Interviewer: The target is a heme-binding protein from Frankia: MTVSLEDARRIIAAGERYAIHLGQPVNLAVVDHAGILVAHVRMDNARLGTVDISVDRACAARASALPSRLVNHTGGELGGGEPGDDGWFRPSSAAGSGLTGAVPLWRNGLIVGAVGVSGGPTPHDEAIARAAAAAY

The starting binder is a nanobody, numbered sequentially rather than by an antibody scheme: QVQLQESGGGLVQAGGSLRLSCAASGSITSIIIVGWYRQAPGKQRELLASIFGDGFTLYADSVKDRFTISRDNAKNTVYLQINSLKPEDTAVYYCNSAEVLRTGDFDDYWGQGTQVTVSS

Folding the sequences together gives this model.
């Protein structure tokens, strides 16, 4: 199971809307379960040096989640997995332990991709990635 | 349908503190972001702080040293602690919840607001 282009477009659109809400132009990237780019958006006025960073962050978030789900990796668990029901907040398909500006995407306990964001201060990039991942 | 009720506002002297509460009811399991905003007379509504479902918090630079957002999931309530209050903090404070649907739609809900008045 992997993130589709249709999913990636919804994820990116939600991230863009929240980035506009924050007044922070960014780059957003979605990669699939194999770390291959599915979609990328550069918002107008996003810093030019952050295109590759958004893709690299998505790949890193996907890579850091893999050891928690695969028996043939030697790395330790990195805090991946689906969050539990958090009372009044919607259960998220994204793990709560995203890397800087990136969030892995989960379906049925399996990694299906990741979203990466770059262009603003770290807290803004992380908030935008979380808002984007919620559309999945 | 999410319903939000703010409380905890009132009159306070400069340098004082208040804890504002945002209690949520209705179909609240769809909420992923809760934010606190304020609007002073004649000014635009401004975002002060947000808290996400995983506990991540975001603050506006103007308040990050004085305000703290937190939540109590057992009470379905989000709080804003507002310290070292100044007369320019006088405003109506609003709670907003955001829902991002799996369809990609982005909807939000607003409370009625609670007045904070800071006297010199």
């Amino acid at each position: 199971m992997t993130v589709s282009l249709e999913d990636a477009r919804r994820i990116i659109a939600a991230g863009e809307r929240y980035a506009i809400h924050l007044g922070q132009p960014v780059n957003l990237a979605v990669v699939d379960h194999a770390g291959i780019l599915v979609a990328h958006v550069r918002m107008d006025n996003a810093r030019l040096g952050t295109v590759d960073i958004s893709v690299d962050r998505a790949c890193a978030a996907r890579a850091s989640a893999l050891p928690s789900r695969l028996v043939n990796h030697t790395g330790g668990e990195l805090g991946g997995g689906e969050p539990g029901d958090d009372g009044w907040f919607r259960p998220s398909s994204a793990a709560g332990s995203g890397l800087t500006g990136a969030v892995p995407l989960w379906r049925n306990g399996l990694i299906v991709g990741a979203v990466g964001v770059s262009g603003g201060p770290t807290p803004h990039d992380e908030a935008i990635a979380r808002a984007a991942a919620a559309a999945y | 349908q999410v319903q939000l009720q703010e409380s905890g506002g009132g009159l306070v002297q400069a340098g004082g503190s208040l804890r504002l509460s945002c209690a949520a009811s209705g179909s609240i399991t769809s909420i992923i972001i809760v934010g606190w905003y304020r609007q002073a007379p004649g000014k635009q509504r401004e975002l002060l702080a947000s808290i996400f479902g995983d506990g991540f918090t975001l603050y506006a630079d103007s308040v990050k040293d004085r305000f703290t957002i937190s939540r109590d999931n057992a009470k379905n309530t989000v709080y804003l602690q507002i310290n070292s209050l100044k007369p320019e903090d006088t405003a109506v404070y609003y709670c907003n919840s955001a829902e991002v649907l799996r369809t990609g739609d982005f909807d939000d809900y607003w409370g009625q607001g609670t007045q904070v008045t800071v006297s010199s």

Where does it sit?

Designer: Its CDR2 loop lies against target helices bearing Tyr18, Ala127 and Arg130, CDR3 reaches the target's Arg17 and Ala134, and CDR1 meets its Trp88 and Phe89. Every structure and binding verdict here is computed, not measured.

Interviewer: Do F56Y and R102Y together hold the target more firmly?

Designer: No, less firmly, by prediction. In the starting binder, Phe56 of CDR2 rests on the target's Glu126, Ala127 and Arg130, while Arg102 of CDR3 hydrogen-bonds to target Arg10 and Tyr136. The candidate has no reliable pose, and neither change can be singled out.

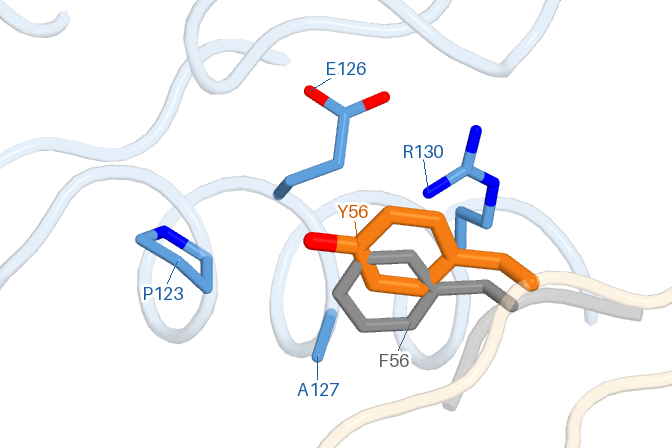
F56Y beside target Glu126, Ala127 and Arg130, with the old side chain gray, the new one orange and target residues blue. In every panel, a dashed line is a polar contact in that particular model; the text goes by what most predictions agree on, which may be fewer bonds.

Interviewer: Suppose CDR1 carries T29V and I33G. Is the binder poorer?

Designer: Yes, it is predicted to be poorer. Its Thr29 only grazes the target around Trp88, but its Ile33 leans on target Tyr18. Glycine removes that side chain and may loosen the loop, though no dependable pose confirms this.

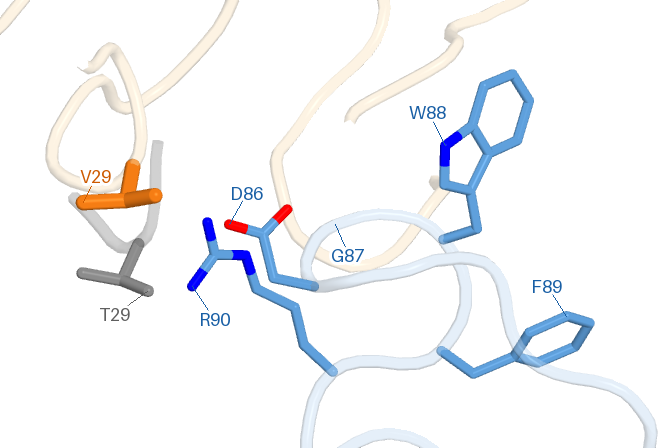
T29V near target Trp88, Phe89 and Arg90.

Interviewer: Does I31K with F106L make a weaker binder?

Designer: A stronger one, in fact, as modelled, and it becomes the incumbent. The pose shifts. In CDR1, Ile31's contacts with target Trp88, Phe89 and Arg90 give way to a hydrogen bond from Lys31 to the backbone of target Ala134. In CDR3, Leu106 fits against target Arg17, Tyr18 and His21, where phenylalanine meets only Arg17. The binder's Ile33 also gains target Ala131. Either change could be responsible.

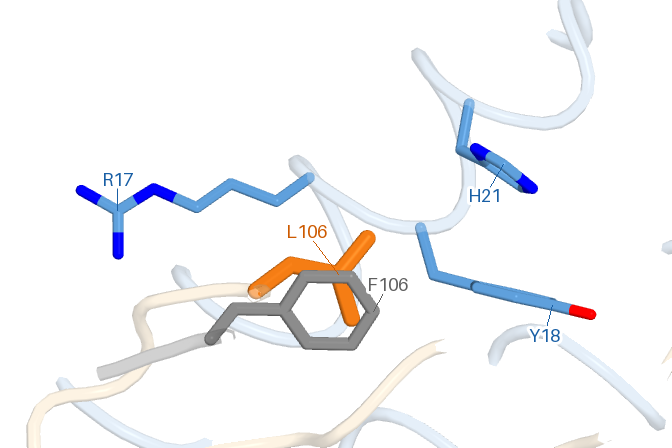
F106L beside target Arg17, Tyr18 and His21.

Interviewer: Predict the consequence of F52I and D54Q for target engagement.

Designer: Probably much weaker engagement. In the incumbent's CDR2, Phe52 covers target Ala127 and Arg130, and Asp54 forms a salt bridge with that arginine. Losing both ring and charge plausibly undoes this grip, although the candidate cannot be placed with confidence.

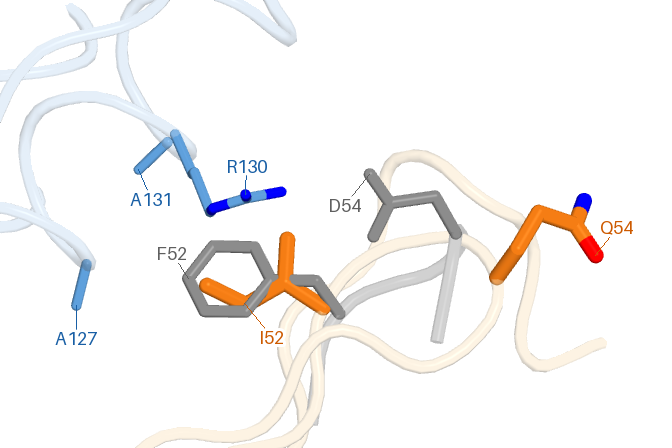
F52I and D54Q laid onto the earlier pose, near target Ala127, Arg130 and Ala131.

Interviewer: I'm curious whether I33M with T103E binds more firmly.

Designer: No, far less firmly, the prediction says. The binder's Met33 meets target Tyr18 and Ala131 just as isoleucine does, and its Glu103, in CDR3, brushes target Arg10 just as threonine does. The contacts don't explain the drop.

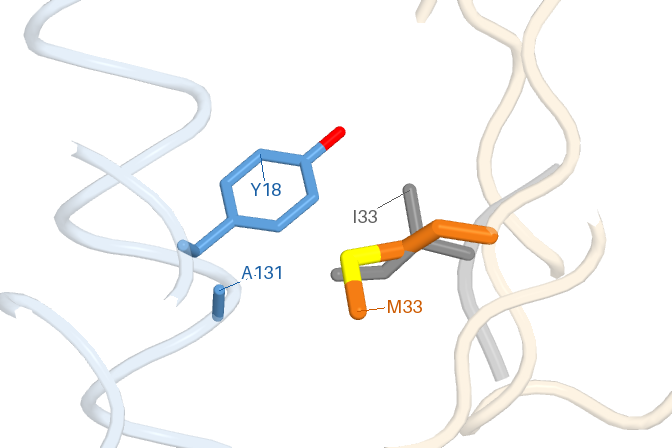
I33M beside target Tyr18 and Ala131.

Interviewer: With I33V alone, would the binder be poorer?

Designer: Yes, much poorer in the model, with no trustworthy pose. Valine keeps isoleucine's branching but is a carbon shorter, so I infer that spanning target Tyr18 and Ala131 takes a closely matched shape.

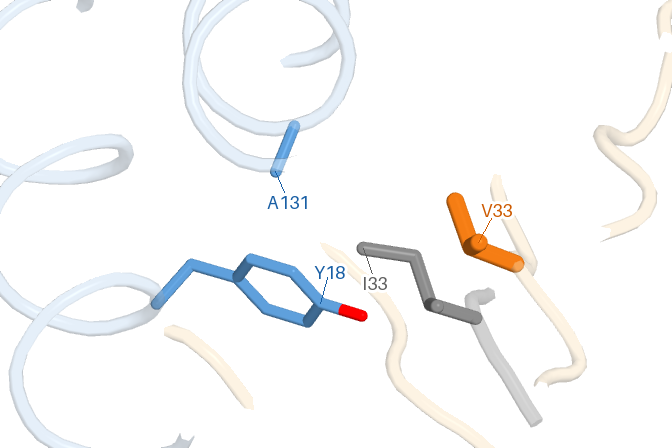
I33V beside target Tyr18 and Ala131.

Interviewer: Can you tell me if F52Y weakens binding?

Designer: Yes, predicted binding is far weaker. The binder's Tyr52 stays on target Arg130 but trades packing against target Ala127 for a hydrogen bond to its backbone. Elsewhere, the binder's Lys31 loses target Ala134, and its Phe56 loses target Glu126. Accommodating the hydroxyl seems to cost more than the new bond repays.

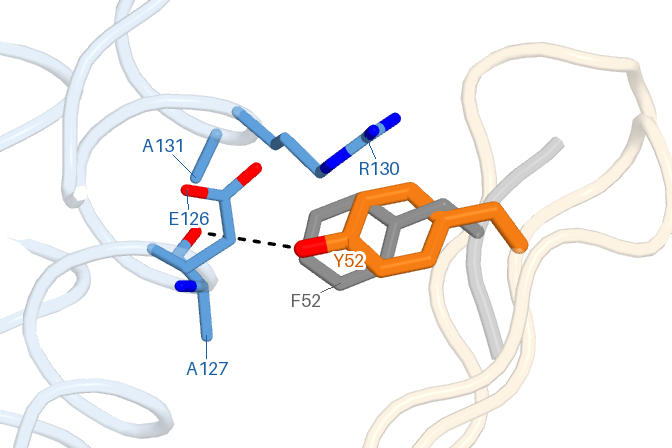
F52Y among target Glu126, Ala127, Arg130 and Ala131.

Interviewer: What do you expect from L58E with G104N?

Designer: Probably much weaker engagement. Leu58, in CDR2, touches target Leu99, Pro123, Glu126 and Ala127; glutamate keeps only Pro123 and Glu126, putting like charges together. In CDR3, Asn104 reaches target Ala13 but lacks glycine's backbone hydrogen bond to target Arg17. The binder's hydrogen bonds from Lys31 and Tyr37 also vanish, and either change may be to blame.

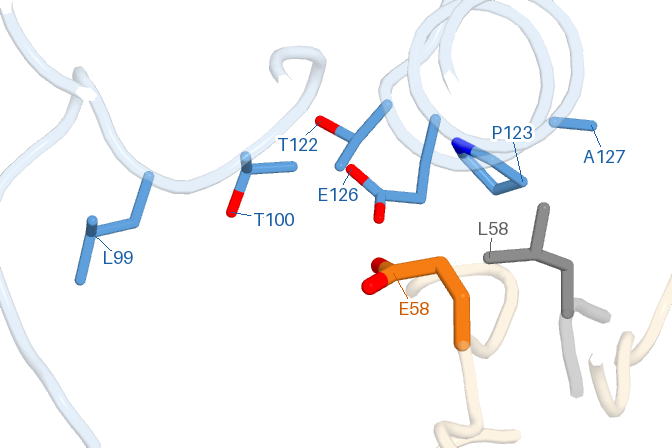
L58E near target Leu99, Pro123, Glu126 and Ala127.

Interviewer: Does I32T leave the target more firmly bound?

Designer: No, about as firmly, by prediction, so the incumbent stays. In the current pose, neither side chain at this CDR1 position keeps steady contact with the target, which may be why added polarity matters little.

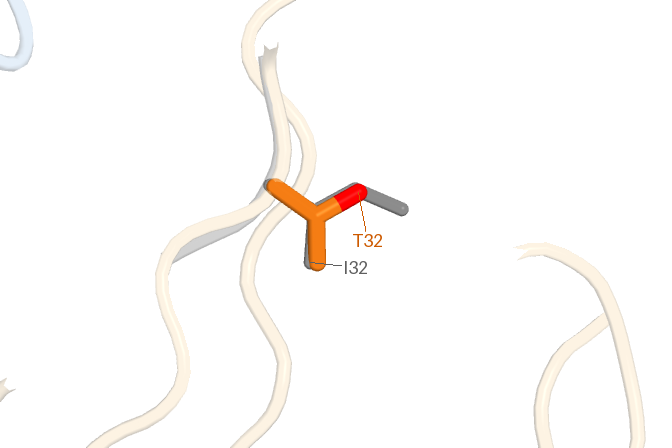
I32T, with no target residue close enough to draw.

Interviewer: Suppose D54Q and L106F are present. Is that a poorer binder?

Designer: Yes, it is computed to be far poorer, and its pose is uncertain. Glutamine cannot reproduce the salt bridge from binder Asp54 to target Arg130, and phenylalanine replaces a leucine nestled against target Arg17, Tyr18 and His21. Both candidates containing D54Q fare badly, but neither isolates it.

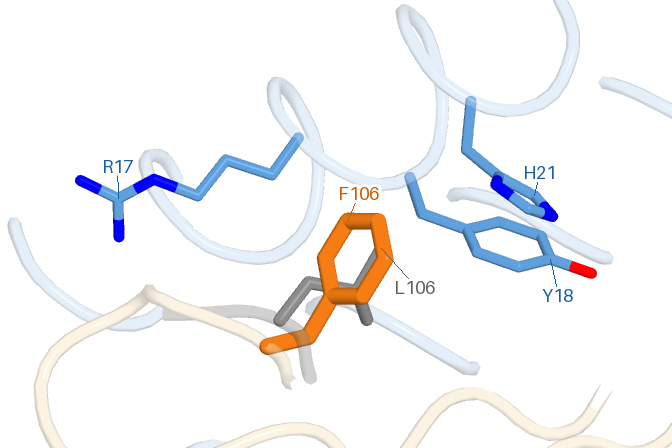
L106F laid onto the earlier pose, beside target Arg17, Tyr18 and His21.

Interviewer: I wonder whether V34M with T103S weakens the binder.

Designer: It is predicted to be stronger, in fact, and becomes the incumbent. Binder position 34, in CDR1, has no lasting target contact before or after, and position 103 still only skims target Arg10. Elsewhere, binder Ser50 gains a hydrogen bond to target Tyr18, while binder Ile33 loses target Ala131. The benefit may be indirect; the contacts leave it unclear.

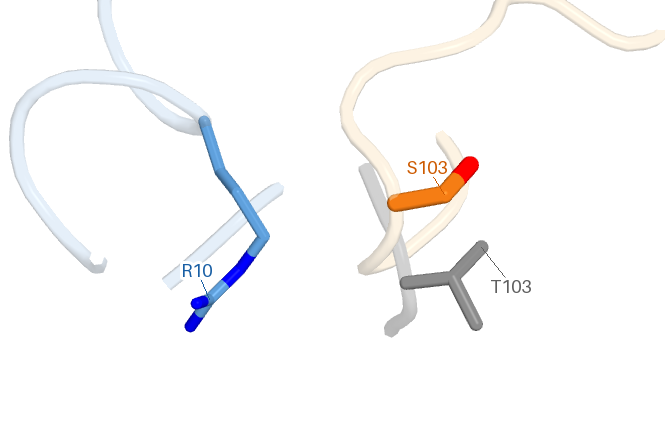
T103S near target Arg10, with the old binder laid onto the new pose.

Interviewer: How should F56Y with N96S affect engagement?

Designer: It probably weakens. The binder's Tyr56 keeps target Glu126 and Arg130 but loses Leu99 and Ala127, nonpolar partners that may suit phenylalanine better. In CDR3, Ser96 preserves asparagine's hydrogen bond to target His21. New packing elsewhere apparently fails to compensate.

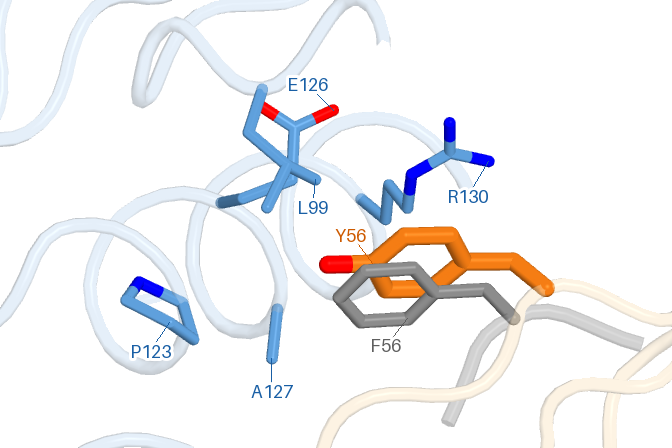
F56Y among target Leu99, Glu126, Ala127 and Arg130.

Interviewer: Is the target held more firmly with F52Y and D105Y?

Designer: No, far less firmly in the prediction, which settles on no clear pose. The incumbent's Phe52 contacts target Tyr18, Ala127 and Arg130, and its Asp105, in CDR3, pairs with target Arg17. F52Y is harmful alone in an earlier candidate, so the lost salt bridge need not be the cause.

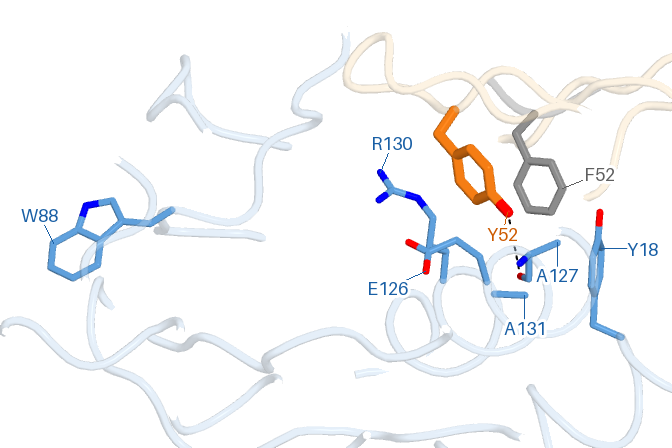
F52Y near target Tyr18, Ala127 and Arg130.

Interviewer: Would F56H with S103D give a poorer binder?

Designer: Yes, a much poorer one, as modelled. The binder's His56 hydrogen-bonds to target Arg130 but gives up Leu99, Glu126 and Ala127, and its Asp103 makes no steady contact. Its Ser50 and Phe52 also lose target Tyr18. A smaller, more polar ring may cover this patch too sparsely.

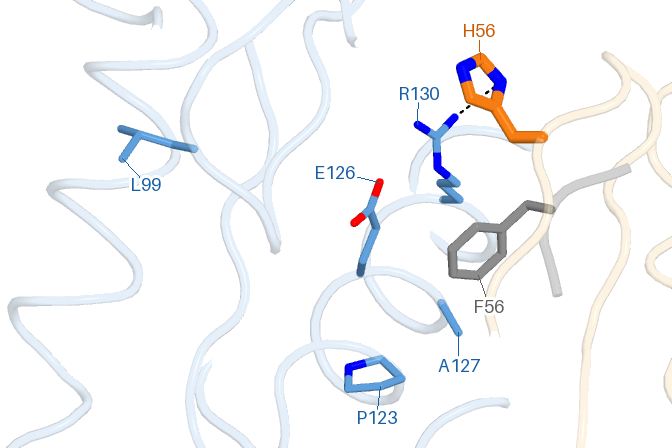
F56H among target Leu99, Glu126, Ala127 and Arg130.

Interviewer: And does F56H paired with G53S weaken binding?

Designer: Yes, it is expected to be far weaker. Ser53, in CDR2, has no stable target contact, like the glycine it replaces, and binder His56 again retains only target Arg130. The repeated loss casts suspicion on histidine, though it never appears alone.

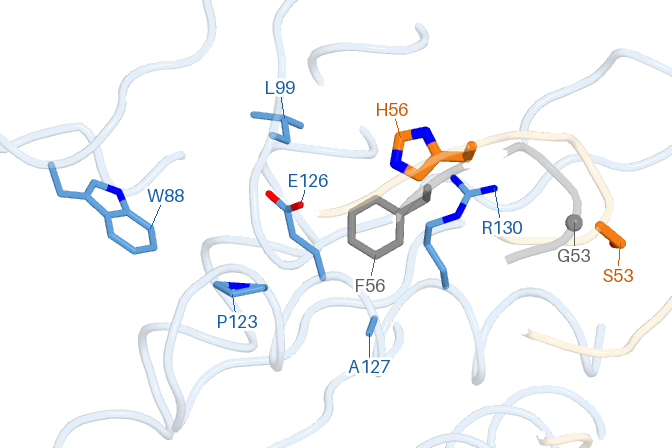
F56H and G53S, with target Leu99, Glu126, Ala127 and Arg130.

Interviewer: What is your forecast for I33L with F56D?

Designer: Probably much weaker engagement. Leucine reshapes the side chain facing target Tyr18, while aspartate replaces a broad ring with a negative charge near target Glu126. Either could hurt, but without a credible pose that remains inference.

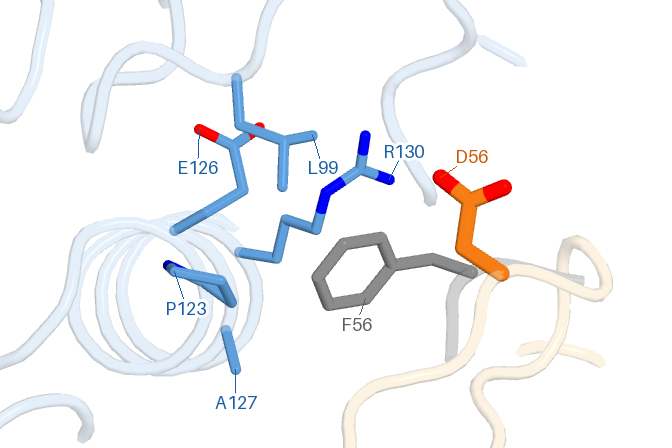
F56D laid onto the earlier pose, near target Leu99, Glu126 and Arg130.

Interviewer: Does A98L give a firmer hold?

Designer: Yes, a firmer predicted hold, making this the incumbent. In CDR3, Ala98 scarcely reaches target His21, whereas Leu98 lies against target Tyr18. Binder Phe52 also gains target Ala131. Extra nonpolar contact seems to outweigh the losses, which include binder Ser50's hydrogen bond to Tyr18.

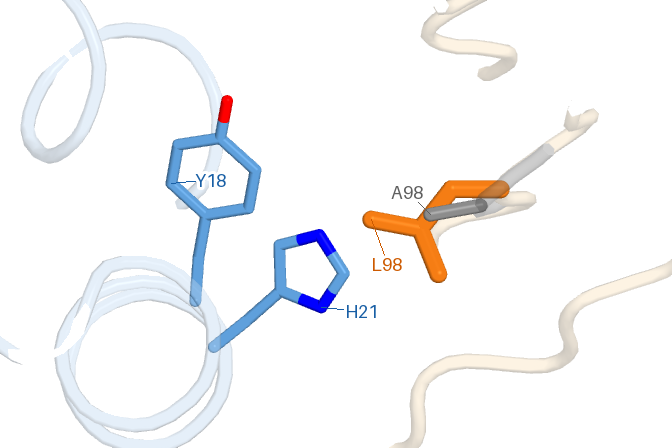
A98L beside target Tyr18 and His21.

Interviewer: Suppose D105R is present. Does the binder become poorer?

Designer: No, it is predicted to be about as good, and the incumbent stays. Binder Asp105's salt bridge to target Arg17 gives way to a glancing contact. Perhaps that pairing is exposed to water and contributes little.

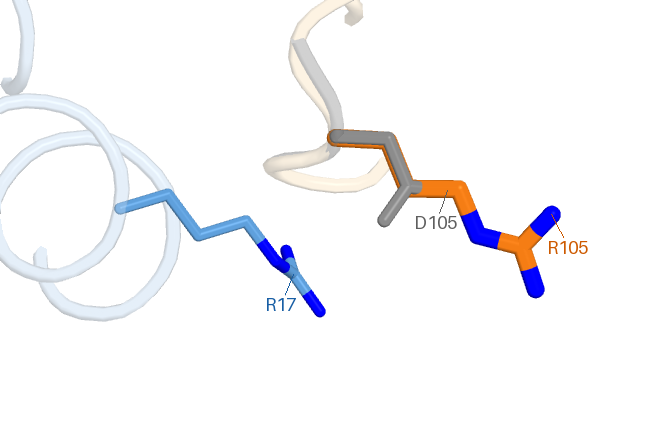
D105R beside target Arg17.

Interviewer: Which design comes out best overall?

Designer: The one carrying I31K, V34M, A98L, T103S and F106L. It has a confidently modelled interface and is predicted to bind far better than the start: QVQLQESGGGLVQAGGSLRLSCAASGSITSKIIMGWYRQAPGKQRELLASIFGDGFTLYADSVKDRFTISRDNAKNTVYLQINSLKPEDTAVYYCNSLEVLRSGDLDDYWGQGTQVTVSS

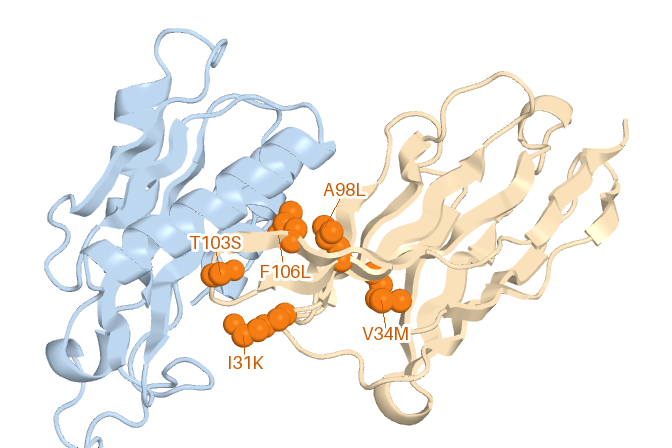
The final complex, with the target pale blue, the binder pale orange and side chains that differ from the start as orange spheres.

Interviewer: So what does this target want from a binder?

Designer: The predictions favor closely fitted nonpolar side chains against its helices. The clearest cases are the binder's Ile33, Phe52 and Leu98, gathered around target Tyr18. Paired changes also suggest keeping binder Phe56 across target Leu99 and Ala127, Leu58 against target Pro123, and Leu106 against target Arg17 and Tyr18.

Among polar contacts, the favored design has Asp54 pairing with target Arg130, Lys31 bonding to the backbone of target Ala134, framework Tyr37 to target His21, and Gly104's backbone to target Arg17, though their separate worth is unknown. Binder positions 32 and 105 appear more forgiving.

On the binder, the predictions argue against shortening Ile33 or adding a hydroxyl to Phe52 and, less directly, against neutralizing Asp54 or putting polar or acidic groups at 56 and 58. A new hydrogen bond from position 52 or 56 looks like a poor trade for lost packing.